The target is acyl carrier protein from Propionibacteriales (the sequence may be one domain of it), and the binder is a nanobody. Residue numbers run sequentially along each chain shown. All structures and binding effects below come from computational models, not from experiments.

Target sequence: MTGNSRQLIALLRAVARLALPAADQEAYLAGIGVGDLADELALDLEDAPQLGVQLGLTQAELDLLTTIDQHLEQMSGPGNEKLWRGPALHTDERWAEVRQLARQFLFLQGQ

Starting nanobody, the first lead: QVQLVESGGGLVQPGRSLRLSCAASGYTGSFYYMAWYRQAPGKQRELVASIYLSGITIYADSVKGRFTISRDNGKNTVYLQMNSLKPEDTAVYYCNVKTEQYWGQGTQVTVSS

A model of the two together, with the target as the first chain:
């Protein structure tokens, strides 16, 4: 598998984690031994817009990655710690929005 | 390209404090995970403290209550406030970001009488 193929697969897996229903996201986090620390869903999306440029993704795909990154950044910081725990995955609209964007990215990739 | 530069190390007496800084350049987004590691001579590099984009922090047991990690969201800079320093804290301290193999050059901290 070439370096670009490995990078693309890793990117797709990272986006897929954000696209999962909340219960499956919690199962993933428990399965990797981090409890309900939702930060672990997003770590592999760091730098994703720049990686997408290197991989030659379409502008529509790049725009979605940039939008996901912007949402995650706006969800961060002091005062937002509870947003990054398991209950918020089920209840907070911002996680639903990230999930919808991630699913749209995967749909474009499937075409 | 991303560059990490540590600063703030030095020679201090036991019981004193130091504040380490790590500034990232060549990257315009926020890092999702930033950490401080240390390596003493003849030992493996070990995690000291980490901070997530969310603001959540994790500390090694040996530094809990004495060290505080923080970040400046606007500057991609991570800090390590080291209080009540002990000789066993002597090491080269490195900052790191998780998703890549980006490491700084390290800053020496020496705690001795």
């Amino acid at each position: 598998m070439t370096g670009n193929s490995r990078q693309l697969i890793a990117l797709l897996r990272a986006v897929a984690r954000l696209a999962l229903p909340a219960a499956d996201q919690e199962a993933y986090l428990a399965g990797i031994g981090v409890g309900d620390l939702a930060d672990e869903l997003a770590l592999d999306l760091e730098d994703a817009p720049q990686l997408g440029v290197q991989l030659g993704l379409t502008q529509a795909e790049l725009d979605l990655l940039t939008t996901i990154d912007q949402h995650l950044e706006q969800m961060s910081g002091p005062g937002n710690e509870k947003l990054w725990r398991g209950p918020a995955l089920h209840t907070d609209e911002r996680w639903a929005e990230v999930r919808q964007l991630a699913r749209q990215f995967l749909f474009l990739q499937g075409q | 390209q991303v560059q990490l530069v540590e600063s703030g190390g030095g020679l201090v007496q036991p019981g004193r404090s130091l504040r380490l800084s790590c500034a990232a350049s060549g990257y315009t987004g926020s890092f999702y995970y930033m950490a401080w590691y240390r390596q003493a001579p003849g030992k493996q590099r070990e995690l000291v403290a980490s901070i997530y984009l969310s603001g959540i922090t994790i500390y090694a047991d040996s530094v809990k209550g004495r060290f505080t990690i923080s970040r400046d969201n606007g500057k991609n800079t991570v800090y390590l406030q080291m209080n009540s320093l002990k000789p066993e804290d002597t090491a080269v301290y490195y900052c790191n970001v998780k998703t890549e193999q980006y490491w700084g050059q390290g800053t020496q901290v020496t705690v001795s009488s």

## Variant 1: lysine in place of Tyr32

Tyr32 sits in CDR1. Its ring lies against the target's Ala42, Leu43, Leu45, Glu46 and Leu72. Its side chain also hydrogen-bonds with Asp69, and its backbone with Glu46.

Computed binding stays level with this mutation, so the starting design remains the current lead. Lys32 keeps the backbone bond and the contact with Ala42, and forms a salt bridge with Asp69. It gives up the rest of the ring's packing, and hydrogen bonds made by the binder's Tyr27, Ser30 and Ser54 disappear too. The new charge attraction probably offsets much of that loss.

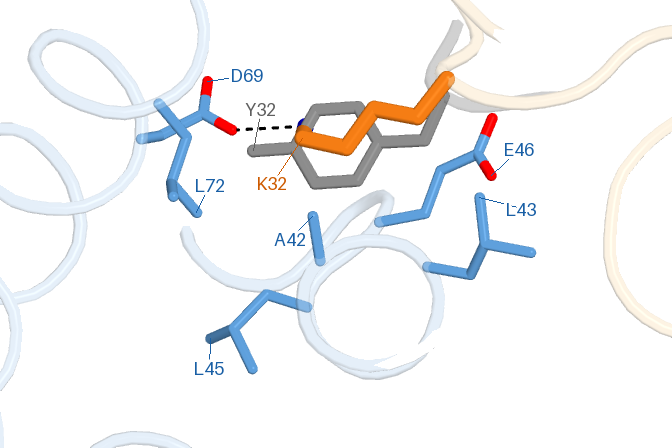
Lysine in place of Tyr32, with the old side chain in gray, the new one in orange and target residues, including Leu43, Asp69 and Leu72, in blue. Here and below, any dashes link polar atoms that lie close in one sampled model; a bond that most other predictions lack is treated as absent in the text.

## Variant 2: glycine in place of Tyr52, isoleucine in place of Thr99

Tyr52, in CDR2, covers the target's Leu37, Asp39 and Leu43 and hydrogen-bonds with Glu40. Thr99, in CDR3, only grazes Leu43 and Glu46.

The predicted effect is negative, and the lead doesn't change. The model no longer settles on a binding pose it trusts, so there are no new contacts to interpret. Glycine has no side chain to replace the tyrosine ring, which is a likely part of the problem, but the two mutations can't be separated here.

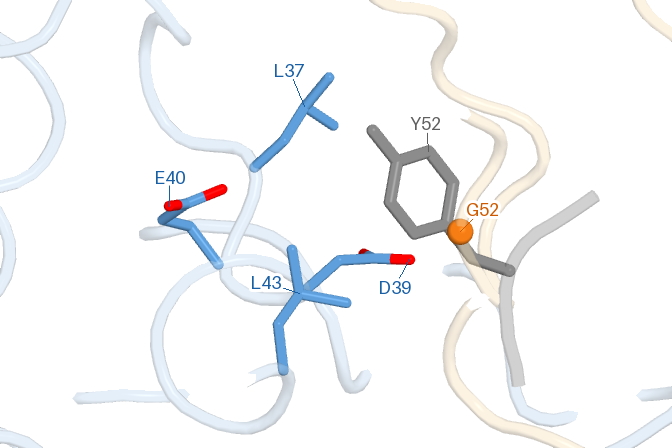
Glycine in place of Tyr52, near Leu37, Asp39, Glu40 and Leu43 of the target.

## Variant 3: asparagine in place of Thr99

This mutation tests Thr99 alone, still on the starting design, where it has only its light touch on Leu43 and Glu46.

There is no real change in computed binding, and the lead stays put. Asn99 makes no lasting contact with the target. Since threonine was contributing little contact, swapping it for another small polar residue probably costs little.

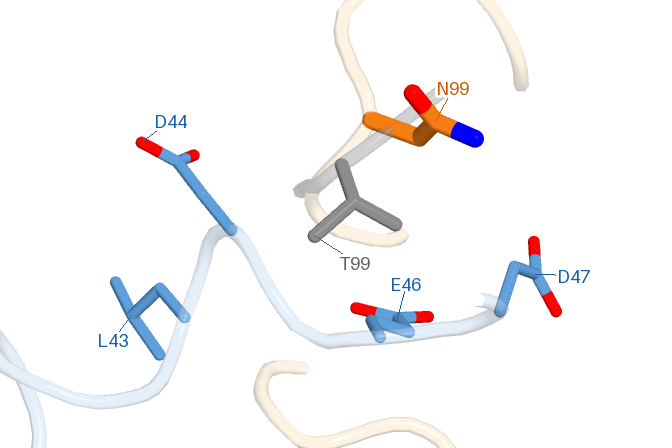
Asparagine in place of Thr99, with Leu43, Asp44, Glu46 and Asp47 of the target.

## Variant 4: lysine in place of Tyr32, proline in place of Ser54

The lysine mutation returns, now with a partner in CDR2. Ser54 hydrogen-bonds with the target's Asp39 through both its backbone and its side chain, and it rests against Trp84.

Computed binding goes down, and the starting design is kept. The model gives no reliable pose. Lysine at 32 was neutral by itself on this same lead, so the proline looks like the costly addition, at least in this pairing. Proline lacks serine's hydroxyl, so it can't replace the side-chain bond to Asp39.

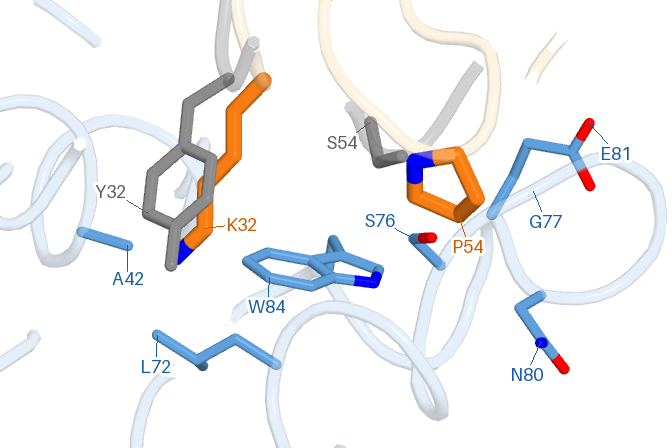
Lysine in place of Tyr32 and proline in place of Ser54, laid onto the earlier design's pose, near Ala42, Leu72 and Trp84 of the target.

## Variant 5: serine in place of Thr99

Thr99 is again the only residue changed, and its faint contact with Leu43 and Glu46 is all there is to lose.

The prediction barely moves, so the lead is unchanged. Ser99 has no steady contact with the target. Serine keeps the hydroxyl and drops only a methyl group, a small change at a position that hardly meets the target.

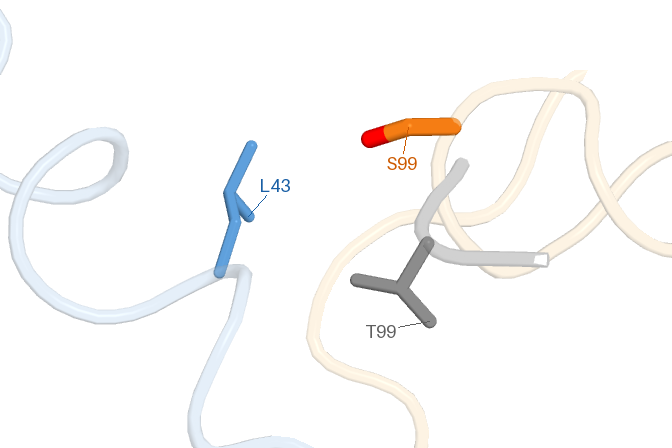
Serine in place of Thr99, with the old binder laid onto the new pose and the target's Leu43 drawn.

## Variant 6: arginine in place of Val97

Val97 is in CDR3, where it makes slight contact with the target's Glu46 and nothing more.

The predicted effect is positive, and this variant becomes the current lead. Arg97 packs along Glu46 and forms salt bridges with both Glu46 and Asp47. Nearby, the binder's Thr28 picks up contacts with Gln50, and the backbone of Ser30 bonds with Asp69, while Tyr27 and Phe31 each lose a contact. The likely reason is charge: a positive side chain now meets two acidic residues that valine could not engage.

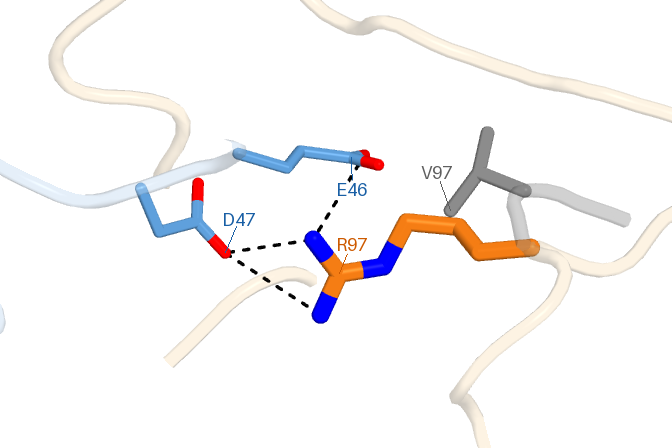
Arginine in place of Val97, beside Glu46 and Asp47 of the target.

## Variant 7: lysine in place of Tyr52, methionine in place of Ser54

Both mutations fall in CDR2. Tyr52 still covers Leu37, Asp39 and Leu43 and bonds with Glu40. Ser54 holds Asp39 through backbone and side chain, rests against Trp84, and shares a backbone-to-backbone hydrogen bond with the target's Gly77.

Computed binding goes down by a large margin, and the arginine-bearing lead is kept. No trustworthy pose comes out of the model. The pair removes both an aromatic ring and a hydroxyl from the center of CDR2, which may be too much at once, though neither mutation can be blamed individually.

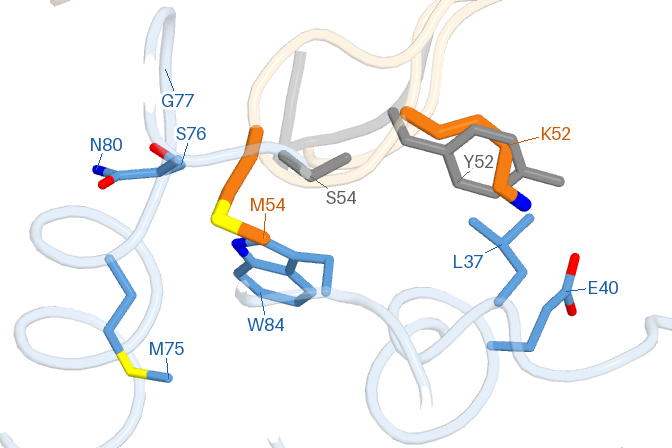
Lysine in place of Tyr52 and methionine in place of Ser54, laid onto the earlier design's pose, near Leu37, Glu40, Gly77 and Trp84 of the target.

## Variant 8: tyrosine in place of Ile56

Ile56 lies toward the end of CDR2, and its one contact is with the target's Leu37.

Computed binding goes up, so Tyr56 is carried forward in the new lead. The listed contact is the same as before: Tyr56 also packs against Leu37. A plausible reason is that the larger aromatic ring covers more of that greasy side chain, but the contacts alone don't prove it.

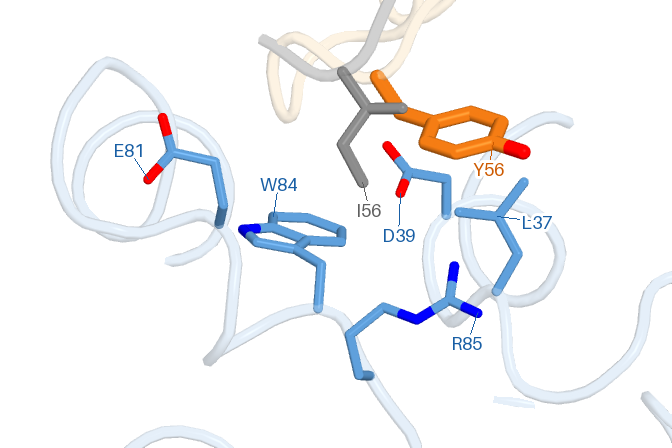
Tyrosine in place of Ile56, with Leu37, Asp39, Glu81, Trp84 and Arg85 of the target.

## Variant 9: isoleucine in place of Thr99

Isoleucine was tried at 99 earlier alongside a glycine at 52. Here it is alone, on a lead in which Thr99 has no steady contact with the target.

The predicted effect is negative, and Thr99 stays. Ile99 doesn't reach the target either. Elsewhere, the binder's Tyr33 gains contact with Leu43, and Ser30 loses its backbone bond to Asp69. These shifts don't clearly explain the drop. One possibility is that a greasy side chain is simply a poor choice where nothing greasy receives it.

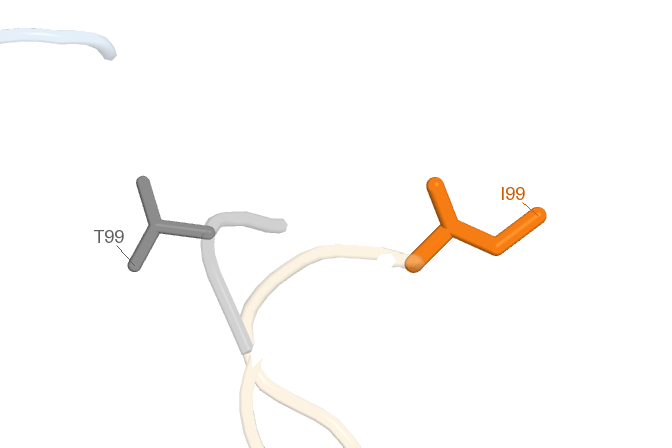
Isoleucine in place of Thr99, with the old binder laid onto the new pose and no target residue close enough to be drawn.

## Variant 10: tyrosine in place of Leu53, valine in place of Thr99

Leu53, in CDR2, nestles among the target's Leu72, Glu73, Ser76 and Trp84. Thr99 still has no steady contact.

Computed binding falls sharply, and the lead is unchanged. Tyr53 keeps Glu73 and Ser76 but loses Leu72 and Trp84, while Val99 touches nothing. The bulkier, more polar tyrosine may suit this spot less well than leucine does. The valine could also contribute, and this pairing doesn't tell them apart.

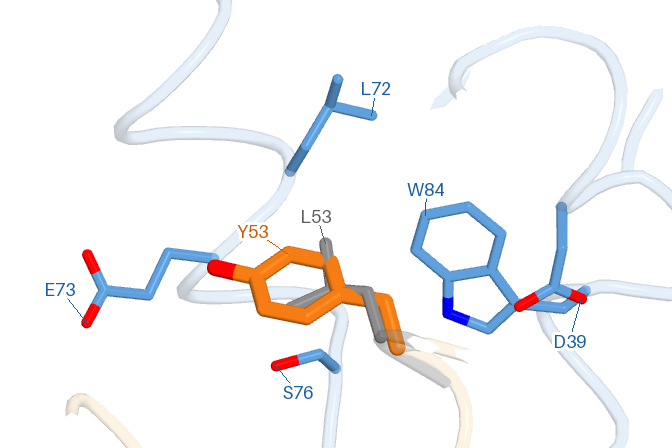
Tyrosine in place of Leu53, with Asp39, Leu72, Glu73, Ser76 and Trp84 of the target.

## Variant 11: serine in place of Thr99

This repeats an earlier mutation on the newer lead, where Thr99 has no steady contact to give up.

Once more the prediction is essentially flat, and the lead stays as it was. Ser99 makes no steady contact either. The result matches the earlier one, as expected for a small polar swap away from the target.

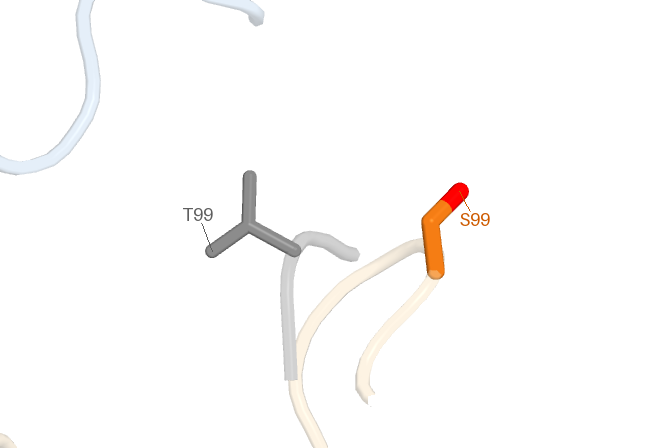
Serine in place of Thr99 on the newer lead, with the old binder laid onto the new pose and no target residue close enough to be drawn.

## Variant 12: arginine in place of Tyr27, tyrosine in place of Ser54

Tyr27, in CDR1, packs against the target's Glu46 and hydrogen-bonds with it. Ser54 keeps its double hold on Asp39 and its contact with Trp84.

The predicted effect is strongly negative, so neither mutation is kept. Arg27 looks good on paper: it stays on Glu46 and adds a salt bridge with Asp69. Tyr54 finds new partners in Ser76, Gly77, Asn80 and Glu81 and still meets Trp84, but its bonds to Asp39 are gone. The larger side chain probably can't sit where serine did, though the pairing leaves some doubt.

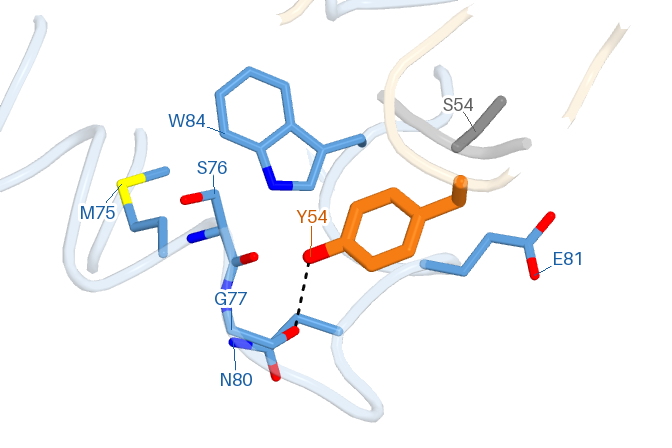
Tyrosine in place of Ser54, with the old binder laid onto the new pose, near Ser76, Gly77, Glu81 and Trp84 of the target.

## Variant 13: serine in place of Gly29, tryptophan in place of Arg97

Gly29, in CDR1, just brushes the target's Asp69. Arg97 has its salt bridges with Glu46 and Asp47.

Computed binding goes down, and the lead keeps both original residues. Ser29 brushes Asp69 much as glycine did. Trp97 still packs against Glu46 and hydrogen-bonds with it, but both salt bridges are lost. Tryptophan's lack of positive charge is the likeliest reason, with the caveat that two residues changed.

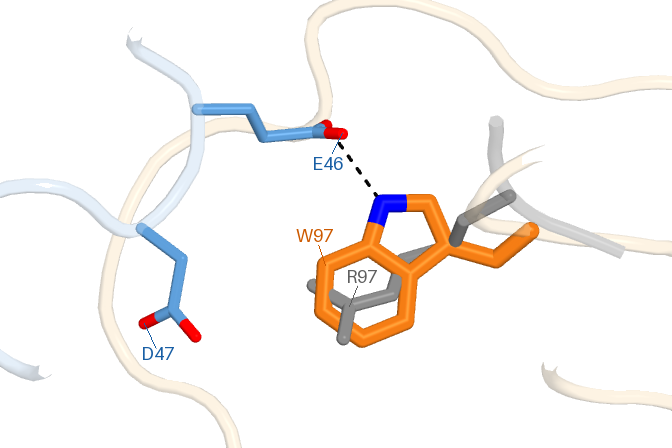
Tryptophan in place of Arg97, beside Glu46 and Asp47 of the target.

## Variant 14: methionine in place of Phe31, isoleucine in place of Leu53

Phe31, in CDR1, packs against the target's Glu46. Leu53 touches Leu72, Glu73, Ser76 and Trp84.

The predicted effect is positive, and both mutations enter the current lead. Met31 has no steady contact, while Ile53 keeps Ser76 and Trp84. Ser30 now packs on Glu73, and the binder's Arg71 forms a salt bridge with it, while Tyr32 loses its backbone bond to Glu46. The gain may owe something to that new charge pairing, but which mutation brings it about is unclear.

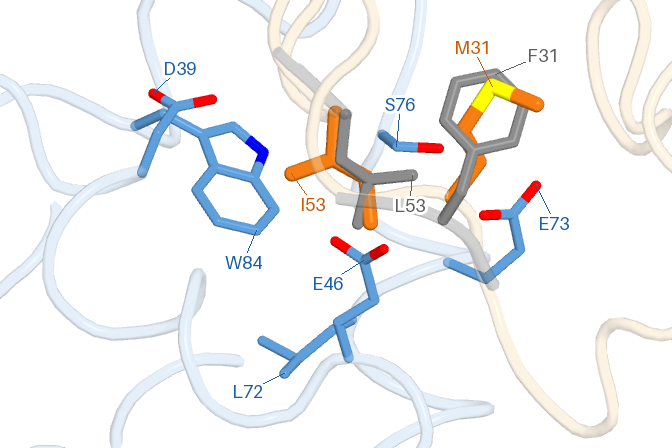
Isoleucine in place of Leu53 and methionine in place of Phe31, with Glu46, Leu72, Glu73, Ser76 and Trp84 of the target.

## Variant 15: asparagine in place of Ser54, arginine in place of Lys98

Ser54 bonds with Asp39 and rests against Trp84, as before. Lys98, in CDR3, forms a salt bridge with the target's Glu40 and packs on Leu43.

There is a large predicted loss, and the lead stands. The model finds no dependable pose. Arginine preserves the positive charge at 98, so the larger asparagine at 54 is a reasonable suspect, but nothing here isolates it.

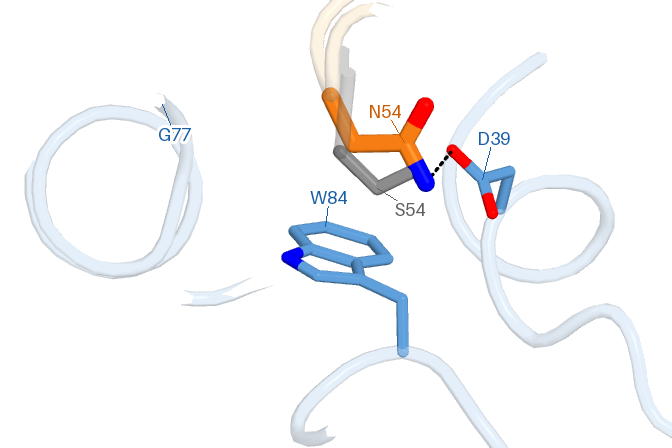
Asparagine in place of Ser54, with Asp39, Gly77 and Trp84 of the target.

## Variant 16: threonine in place of Ser30, valine in place of Arg97

Ser30, in CDR1, hydrogen-bonds with Asp69 through backbone and side chain, bonds with Glu73 and packs against it. Arg97 bridges to Glu46 and Asp47.

Computed binding goes down, so both old residues stay. Thr30 keeps everything except the hydrogen bond to Glu73. Val97, the residue the starting design had, barely meets Glu46. Losing the arginine's charge is the likelier cause, although the threonine may add to it.

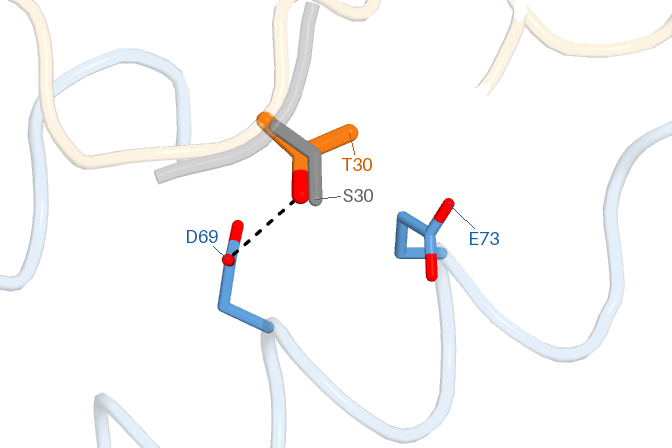
Threonine in place of Ser30, beside Asp69 and Glu73 of the target.

## Variant 17: aspartate in place of Ser30, proline in place of Arg97

The same two positions change again, from the same contacts: Ser30 on Asp69 and Glu73, Arg97 on Glu46 and Asp47.

The predicted effect is negative, and large. The lead is kept. Asp30 stays close to Asp69 and Glu73, which carry the same negative charge, and Pro97 has only a slight contact with Glu46. Repulsion at one site and a lost attraction at the other would both be expected to hurt, and their shares can't be divided.

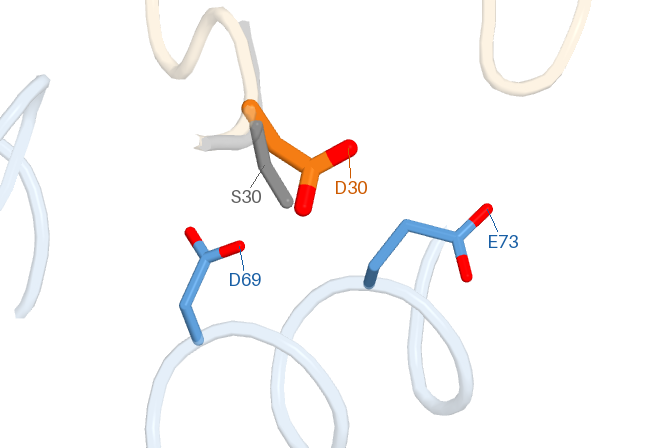
Aspartate in place of Ser30, beside Asp69 and Glu73 of the target.

## Variant 18: proline in place of Ser30, glutamate in place of Ile58

Ser30 has its hydrogen bonds to Asp69 and Glu73. Ile58, in CDR2, has no steady contact with the target.

Computed binding goes up, and both mutations join the lead. Pro30 packs against Asp69 and Glu73 without any hydrogen bond, and Glu58 doesn't touch the target. Ile53 gains Asp39 and Leu72, while Tyr52 loses its bond to Glu40 and Arg71 its salt bridge with Glu73. The contacts don't settle why this helps; better packing by Ile53 may be part of it.

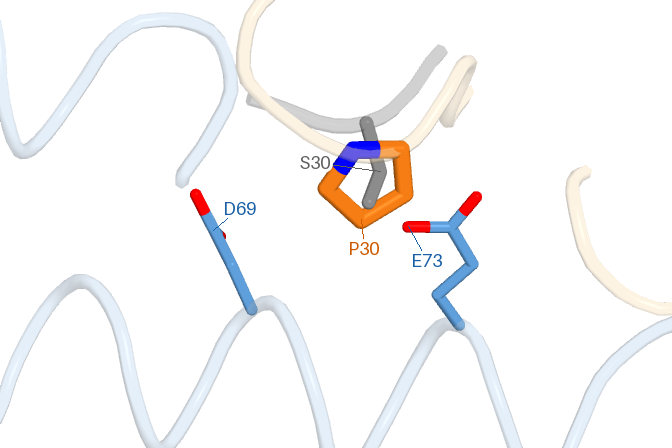
Proline in place of Ser30, beside Asp69 and Glu73 of the target.

## The final design

That variant is the overall best. It carries Pro30, Met31, Ile53, Tyr56, Glu58 and Arg97, and its computed binding is far above the starting design's.

Final nanobody: QVQLVESGGGLVQPGRSLRLSCAASGYTGPMYYMAWYRQAPGKQRELVASIYISGYTEYADSVKGRFTISRDNGKNTVYLQMNSLKPEDTAVYYCNRKTEQYWGQGTQVTVSS

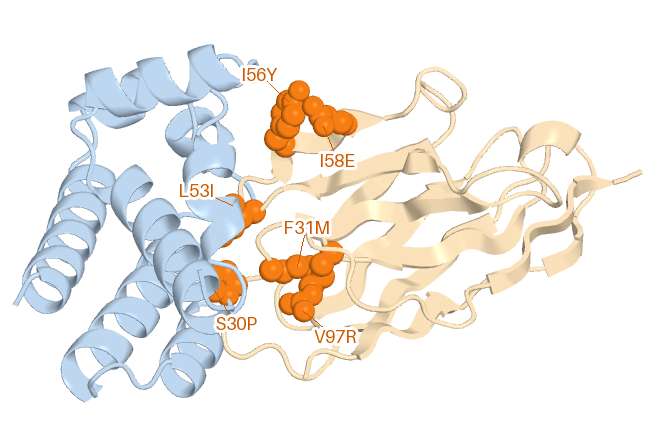
The whole final complex, with the target in pale blue, the binder in pale orange and the side chains that differ from the start as orange spheres.

## What this target wants from a binder

The target offers greasy side chains (Leu37, Leu43, Leu72, Trp84) ringed by acidic ones. The predictions favor a binder that covers the first and brings positive charge to the second.

Position 97 gives the clearest lesson. Arginine, facing Glu46 and Asp47, helps by itself, and tryptophan, valine and proline all come out behind it, though each arrived with a second mutation.

In CDR2, position 54 favors a small serine that holds Asp39. Proline, methionine, tyrosine and asparagine all accompany losses, always in pairs. Keep an aromatic at 52, with the same caution about pairs, and one at 56, where tyrosine gains by itself over Leu37. Position 53 seems to prefer a compact aliphatic residue to tyrosine.

In CDR1, Tyr32 fills the space around Leu43 and Leu72, and lysine is a tolerable stand-in when it is the only change. At 30, proline is compatible with a gain, so serine's hydrogen bonds aren't essential. Avoid a negative charge there, next to Asp69 and Glu73.

Position 99 accepts small polar residues, while isoleucine alone is predicted to hurt. The separate contributions of Met31, Ile53, Pro30 and Glu58 remain open, and testing each alone would be the natural next step.